Designing a minibinder against glycine cleavage system H protein

The site on this Bacteroidota H protein mixes acidic side chains with exposed hydrophobic ones. A binder has to cover the greasy surface without leaving the neighbouring carboxylates stripped of water and short of partners. Here a 63-residue, three-helix minibinder takes on that problem. All structures and effects come from comparing computed models, and none is measured.

Target sequence: MNIPADLKYTQDHEWVRVEGDVAVVGVTDFAQGELGDVVFVEIETEGETLDKGETFGTVEAVKTVSDLFMPVGGEVAEFNEDLADDPELVNKDPYGKGWMIKVNIADAAELDDLMDADAYKAMIEA

Starting binder sequence: SPEEREREMLAIKKAVYALLNRIQKRFGKPLFDELQAEFRAIWAAGGIRAGQRFIRELERILA

Co-folded model of the target and the binder:
Amino acid sequence: MNIPADLKYTQDHEWVRVEGDVAVVGVTDFAQGELGDVVFVEIETEGETLDKGETFGTVEAVKTVSDLFMPVGGEVAEFNEDLADDPELVNKDPYGKGWMIKVNIADAAELDDLMDADAYKAMIEA
Amino acid sequence: SPEEREREMLAIKKAVYALLNRIQKRFGKPLFDELQAEFRAIWAAGGIRAGQRFIRELERILA
Repeated sequence: MNIPADLKYTQDHEWVRVEGDVAVVGVTDFAQGELGDVVFVEIETEGETLDKGETFGTVEAVKTVSDLFMPVGGEVAEFNEDLADDPELVNKDPYGKGWMIKVNIADAAELDDLMDADAYKAMIEA
Repeated sequence: SPEEREREMLAIKKAVYALLNRIQKRFGKPLFDELQAEFRAIWAAGGIRAGQRFIRELERILA
């Protein structure tokens, strides 16, 4: 199980990489394992400003559909268009090529309550 | 076997989404939304045979 030390994490199994004023967001290695093979990623919120905790899209896997939640409020500036043709990137490379959105962060203070890698690991191992 | 069932379920769902993506490109988002909702309801209730029937329905739409 891969849990990169330099990322932030949510209780809904999203990861966040902070790059200046931008949050790059995807699902964790744990989440992709629990979902199984991803067949469709629907993100139609590009260009919208969403609140922390608001749904930004969905992931369709074999047995389940899961909502994707904003880890931080802001503008969904970019959607990873590679996922339209290759949704399996979510399974194969969840922290790299499987990234989902880039968010222009509205309020950086909202990042303070996200989990670090140790806290996230403790949560999924409980 | 449970493994064969899981592989077949995956294959069906992949085929459905390939066809739904083609329907969206040809006929637009509203029809895609309607058929996706129908598929999700069928899939929750019916599994493999229901999925196979739905594939044939989508193929007729694209024919």

The binder's first two helices face the target's Val39, Phe40 and Val62, which lie among acids including Glu42, Glu44 and Glu60. Every mutation is in the binder, and each mutant is compared with the parent sequence, meaning the best design so far.

1. Does Gln36 to Arg weaken the binder's hold on the target? No, the predicted hold becomes firmer. Gln36, on helix 2, only grazes the target's Phe40, whereas arginine forms a salt bridge with the target's Glu42. Its length and positive charge probably account for the gain, since glutamine has no charge to offer a carboxylate. Arg36 enters the parent sequence.

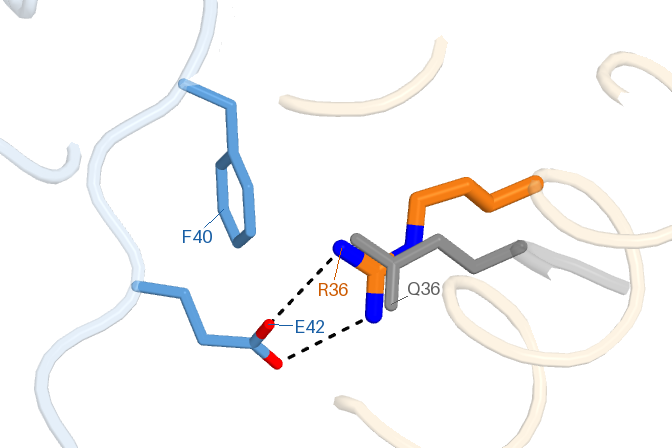
Gln36 to Arg, with the old side chain in gray, the new one in orange, and the target's Phe40 and Glu42 in blue. In every panel, a dashed line is a polar contact in that particular model; the text counts only contacts that most of the models share.

2. Should Arg36 to His be considered a gain-of-binding mutation? No, it is predicted to lose binding. The mutant cannot be placed confidently on the target, so its contacts are unknown. Histidine is shorter and mostly uncharged at neutral pH, which likely makes it a poor partner for the target's Glu42. Arg36 stays.

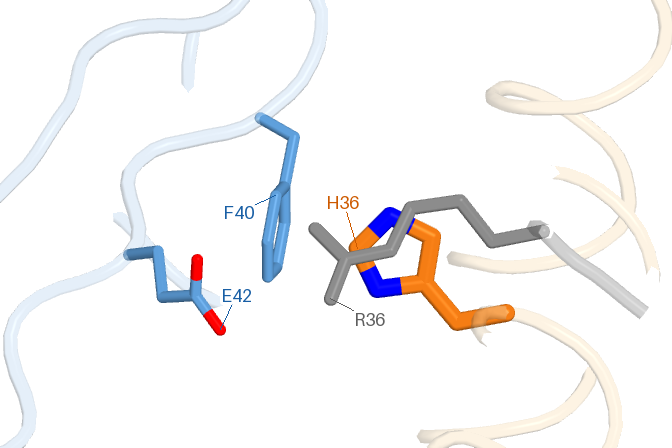
Arg36 to His, shown with the target's Phe40 and Glu42.

3. Would Lys13 to Arg loosen the binder's grip? Yes, the predicted grip loosens sharply. Lys13, on helix 1, lies against the target's Glu60 and Val62, forms a salt bridge with Glu60, and hydrogen-bonds to the backbone of the target's Ala61. The mutant has no reliable binding pose. Arginine keeps the charge, so the likely trouble is shape: its broad, flat guanidinium may not fit where lysine's compact amine does. Lys13 stays.

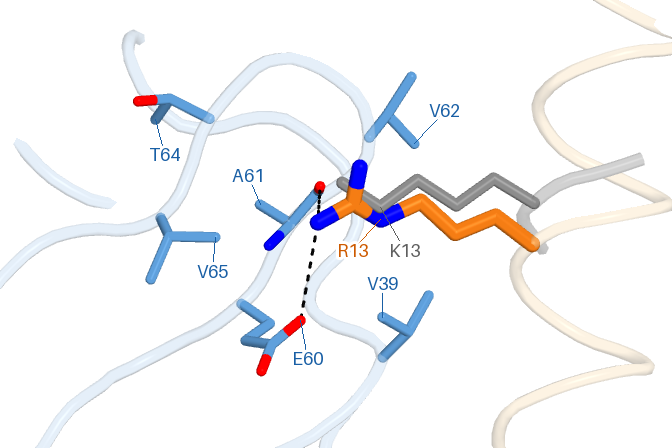
Lys13 to Arg, with the target's Glu60, Ala61 and Val62 among the residues drawn.

4. Is Lys13 to Tyr worth making? Probably not, as binding is predicted to fall, though less than with arginine. Again the model settles on no dependable pose. Tyrosine can pack and donate a hydrogen bond, but it cannot replace the salt bridge to the target's Glu60. The two substitutions together suggest that this position favors a side chain both slender and positive. The parent sequence keeps its lysine.

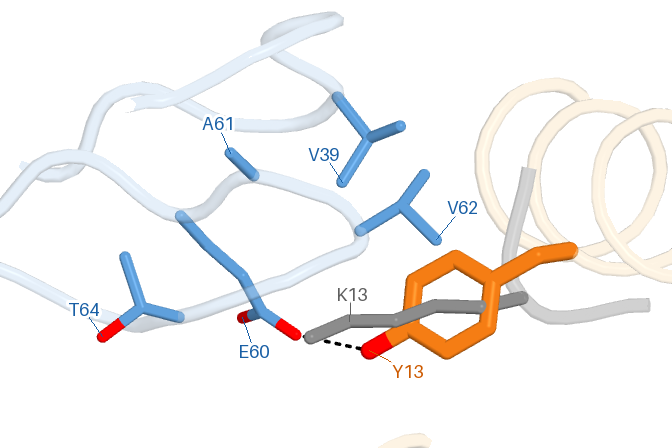
Lys13 to Tyr, shown near the target's Glu60, Ala61 and Val62.

5. If Asn21 to Arg were the only difference from the parent sequence, would binding remain the same? No, it is expected to increase. Asn21, on helix 1, hydrogen-bonds to the backbone of the target's Val39. Arginine keeps that bond and also rests against the target's Phe40 and Pro87. The benefit seems to come from a longer side chain covering nonpolar surface, as no new salt bridge appears. Arg21 is carried forward.

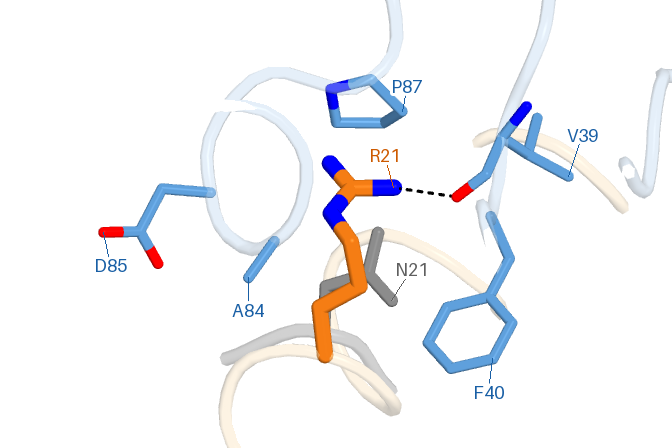
Asn21 to Arg, with the target's Val39, Phe40, Ala84, Asp85 and Pro87.

6. Does the mutant combining Arg5 to Asp and Gln24 to Lys gain or lose affinity? It gains predicted affinity. Both positions are on helix 1. Residue 5 has no lasting contact with the target in either form, while residue 24 goes from brushing the target's Phe40 to packing against it. Lysine's hydrocarbon stem suits an aromatic neighbour, but because the mutations come together, neither can be given the credit. Both join the parent sequence.

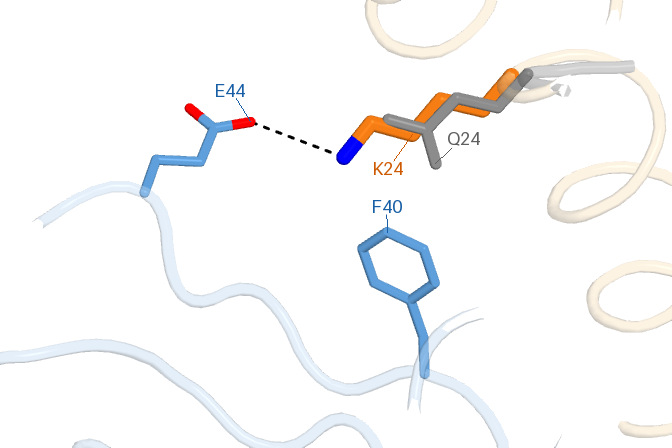
Gln24 to Lys, shown with the target's Phe40 and Glu44.

7. Do Arg21 to Lys, Lys25 to Val, Lys29 to Ile and Phe32 to Trp together reduce the binder's hold? Yes, the predicted hold is greatly reduced, and no trustworthy pose remains. In the parent sequence, Lys25 on helix 1 pairs with the target's Asp85, and Lys29 on helix 2 pairs with its Glu42 and Glu44. Valine and isoleucine cannot make those salt bridges. Arg21 and Phe32 both lie on the target's Phe40, and their replacements may fit it differently. The loss cannot be assigned to any one mutation, and none is kept.

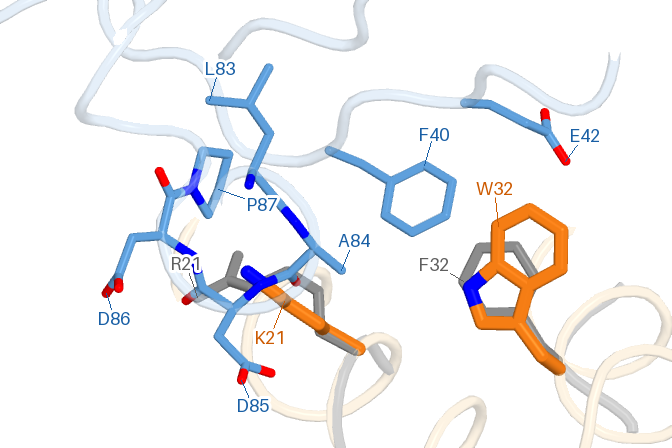
Arg21 to Lys and Phe32 to Trp, with the mutant laid onto the parent's pose near the target's Phe40, Glu42, Asp85 and Pro87.

8. Does Tyr17 to His count as a gain-of-binding mutation? No, it is predicted to lose a great deal of binding. Tyr17, on helix 1, lies across the target's Val39, Phe40 and Glu60, and hydrogen-bonds to Glu60. With histidine the pose becomes uncertain. A smaller, more polar ring probably covers this largely hydrophobic patch poorly. Tyr17 stays.

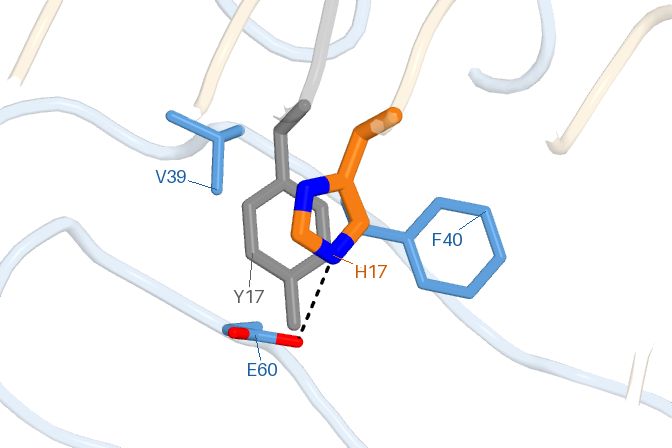
Tyr17 to His, with the target's Val39, Phe40 and Glu60.

9. Would a mutant carrying Arg7 to Glu, Ala11 to Glu, Trp43 to Tyr and Ile55 to Glu lose grip? No, its grip is predicted to tighten. Trp43, on helix 2, has no stable contact with the target, but tyrosine there hydrogen-bonds to the backbone of the target's Val62. Positions 7 and 11 on helix 1 and 55 on helix 3 make no persistent contact before or after. The new bond is a plausible cause, though Tyr43 is not tested alone. All four mutations are carried forward.

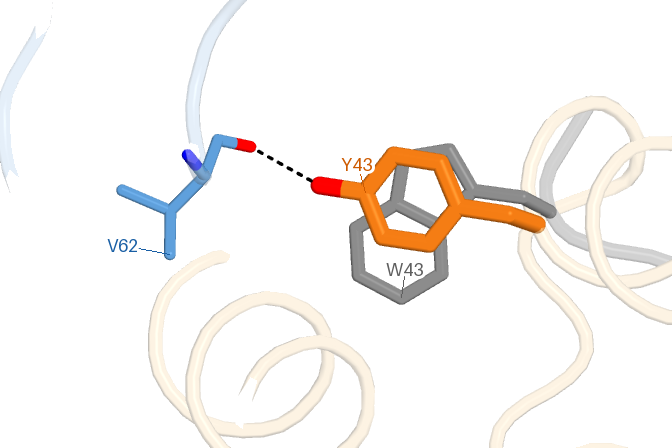
Trp43 to Tyr, shown with the target's Val62.

10. Is Arg36 to His worth making in the current parent sequence? Probably not, as binding is predicted to fall steeply. This time there is a pose to inspect: histidine packs against the target's Phe40, and the salt bridge to its Glu42 is gone. The binder's Lys24 also leaves Phe40, and its Tyr43 loses the bond to the target's Val62. The new packing apparently cannot repay these losses. Arg36 is retained.

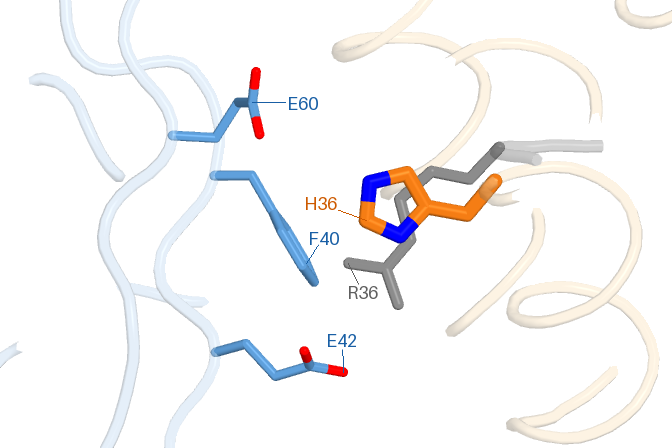
Arg36 to His, with the target's Phe40, Glu42 and Glu60.

11. With Phe32 to Met as the only change, would binding stay the same? No, it is expected to decrease. Both side chains pack on the target's Phe40 from helix 2. The binder's Lys24 loses its contact with that ring, while its Lys13 gains a backbone hydrogen bond to the target's Val62. These shifts do not clearly explain the result, but a rigid aromatic ring may suit Phe40 better than a flexible chain does. Phe32 stays.

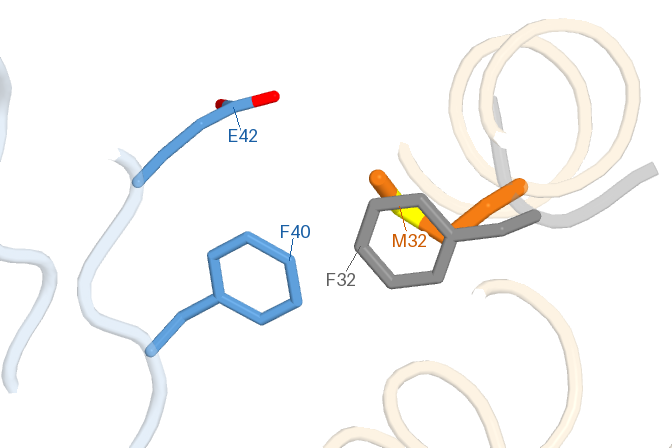
Phe32 to Met, shown with the target's Phe40 and Glu42.

12. Does Arg21 to Asn lose or gain affinity relative to the parent sequence? It loses much of its predicted affinity. Asparagine keeps the backbone bond to the target's Val39 but no longer covers its Phe40 and Pro87. Elsewhere in the binder, Tyr17 loses its bond to the target's Glu60 and Lys24 comes off Phe40, although Arg36 picks up contacts with both target residues. This reversal supports the inference that position 21 needs reach as well as a hydrogen bond. Arg21 stays.

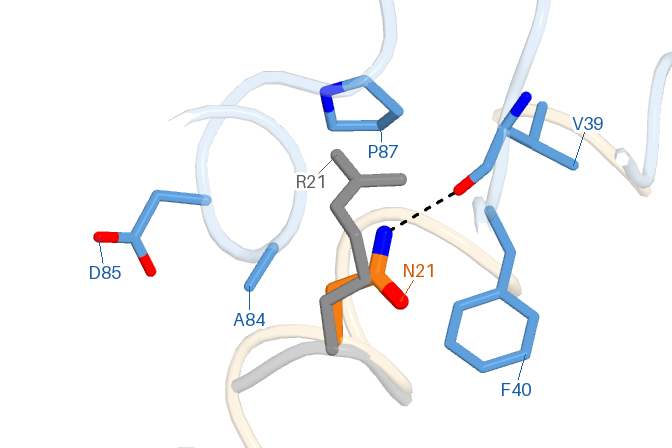
Arg21 to Asn, with the target's Val39, Phe40, Ala84, Asp85 and Pro87.

13. Do Pro30 to Arg and Phe32 to Arg together weaken the hold? Yes, the predicted hold is far weaker. Residue 30, on helix 2, has no regular target contact either way. Arg32 still lies on the target's Phe40, but the binder's Arg21 and Lys24 both stop packing there. Some new contacts form, and the binder's Asp33 no longer sits near the like charge of the target's Glu42, yet these changes do not compensate. Disrupted packing around Phe40 is a plausible cause, although the two mutations are not separated. Neither is kept.

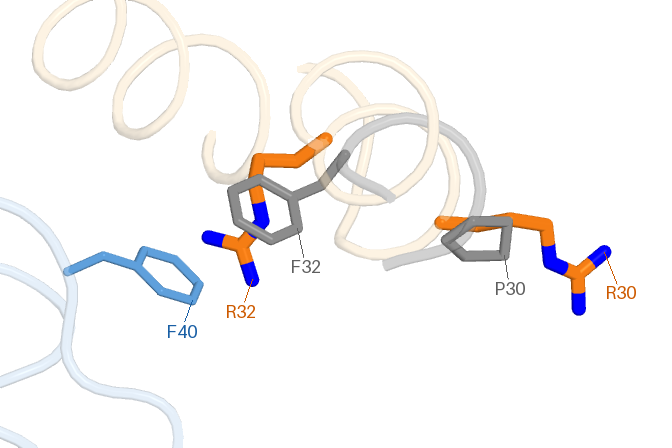
Phe32 to Arg and Pro30 to Arg, shown with the target's Phe40.

14. Should Tyr17 to Phe be considered a gain-of-binding mutation? No, predicted binding is about the same. Phenylalanine keeps the packing on the target's Val39, Phe40 and Glu60, giving up only the hydrogen bond to Glu60. Set beside the histidine mutant, this suggests that the six-membered hydrophobic ring matters much more than the hydroxyl. The parent sequence keeps Tyr17.

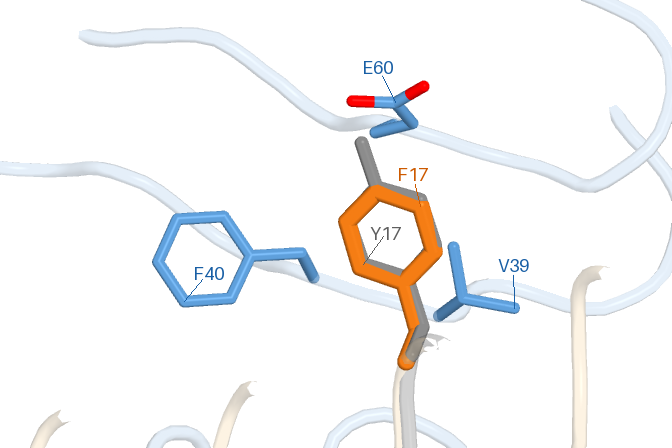
Tyr17 to Phe, with the target's Val39, Phe40 and Glu60.

15. If Lys14 to Arg and Arg21 to Tyr were made together, would the binder lose grip? Yes, its predicted grip loosens severely, leaving no convincing pose. Lys14, on helix 1, packs against the target's Asp37 and Val62 and forms a salt bridge with Asp37. Arginine there keeps the charge but changes the shape, while a stiff tyrosine at 21 may be unable to combine the backbone bond and packing that Arg21 provides. Either or both could be responsible, and neither is adopted.

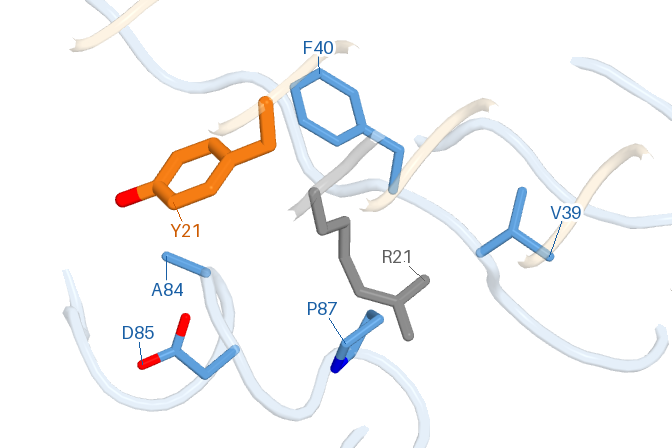
Arg21 to Tyr, shown with the target's Val39, Phe40, Ala84, Asp85 and Pro87.

16. Is Leu10 to Ala worth making? Probably, yes, as a gain in binding is predicted. Leu10, on helix 1, packs on the target's Val62, which alanine only skims. In exchange, the binder's Lys13 gains a hydrogen bond to the backbone of Val62. Removing bulk may let that target loop settle against the lysine, though the methionine mutant at 32 shows that this bond alone does not guarantee a gain. Ala10 enters the parent sequence.

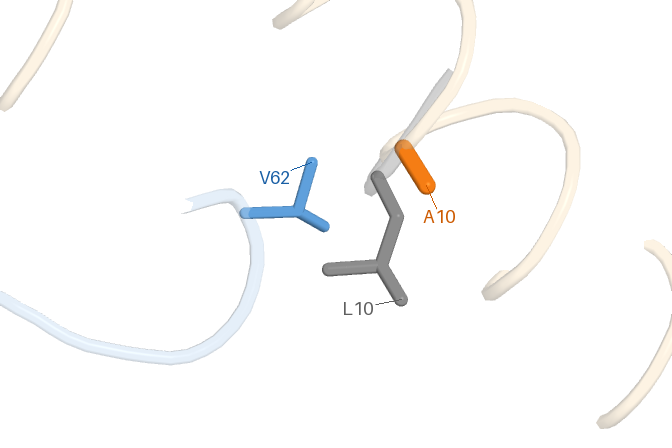
Leu10 to Ala, with the target's Val62.

17. If Tyr17 to Phe, Arg21 to Asn, Lys24 to Leu and Tyr43 to Trp were the only differences, would binding remain the same? No, it is expected to decrease greatly. Phe17 loses the hydrogen bond to the target's Glu60, and Asn21 gives up packing on its Phe40 and Pro87. Lys24, which now forms a salt bridge with the target's Glu44, becomes a leucine resting on Phe40. Trp43 and the binder's Lys13 both lose their bonds to the target's Val62 backbone, and its Lys29 no longer packs on Glu44. The earlier single mutants make Asn21 a likelier cause than Phe17, but the other two may contribute. None is kept.

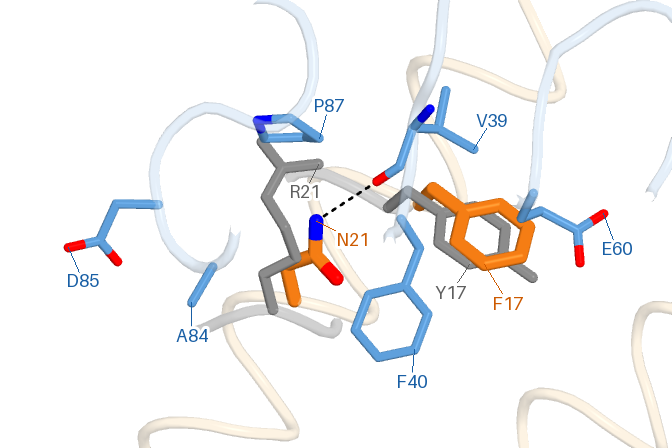
Tyr17 to Phe and Arg21 to Asn, with the target's Val39, Phe40, Glu60 and Pro87 among the residues drawn.

The best design overall is the one from mutant 16. It carries Asp5, Glu7, Ala10, Glu11, Arg21, Lys24, Arg36, Tyr43 and Glu55, has a confidently modelled interface, and is predicted to bind far better than the starting binder.

Final binder sequence: SPEEDEEEMAEIKKAVYALLRRIKKRFGKPLFDELRAEFRAIYAAGGIRAGQRFERELERILA

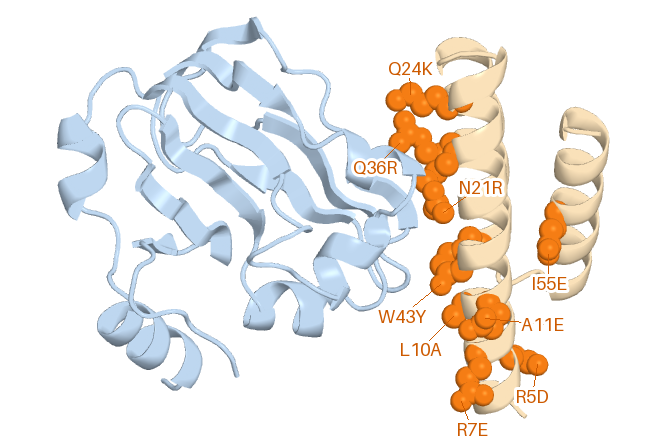
The final complex, with the target in pale blue, the binder in pale orange, and the side chains that differ from the start as orange spheres.

For this target, the predictions favor an aromatic core bordered by long, positive side chains. The binder's position 17 calls for tyrosine or phenylalanine over the target's Val39 and Phe40, and position 32 does best with phenylalanine against Phe40. Lys13 pairs with the target's Glu60 and bonds to the Ala61 and Val62 backbone, Arg21 bonds to the Val39 backbone while covering Phe40 and Pro87, and Arg36 pairs with Glu42. A small residue is preferred at binder position 10.

Other contacts are present in the best model but are not tested singly. The binder's Lys14, Lys24, Lys25 and Arg40 pair with the target's Asp37, Glu44, Asp85 and Glu60 respectively, Lys29 packs on Glu44, and Tyr43 bonds to the Val62 backbone.

The predictions argue against histidine at binder positions 17 or 36, arginine or tyrosine at 13, asparagine at 21, and methionine at 32. They also warn against judging by charge alone: even on this acidic surface, a positive side chain appears to need the length and shape that its position allows.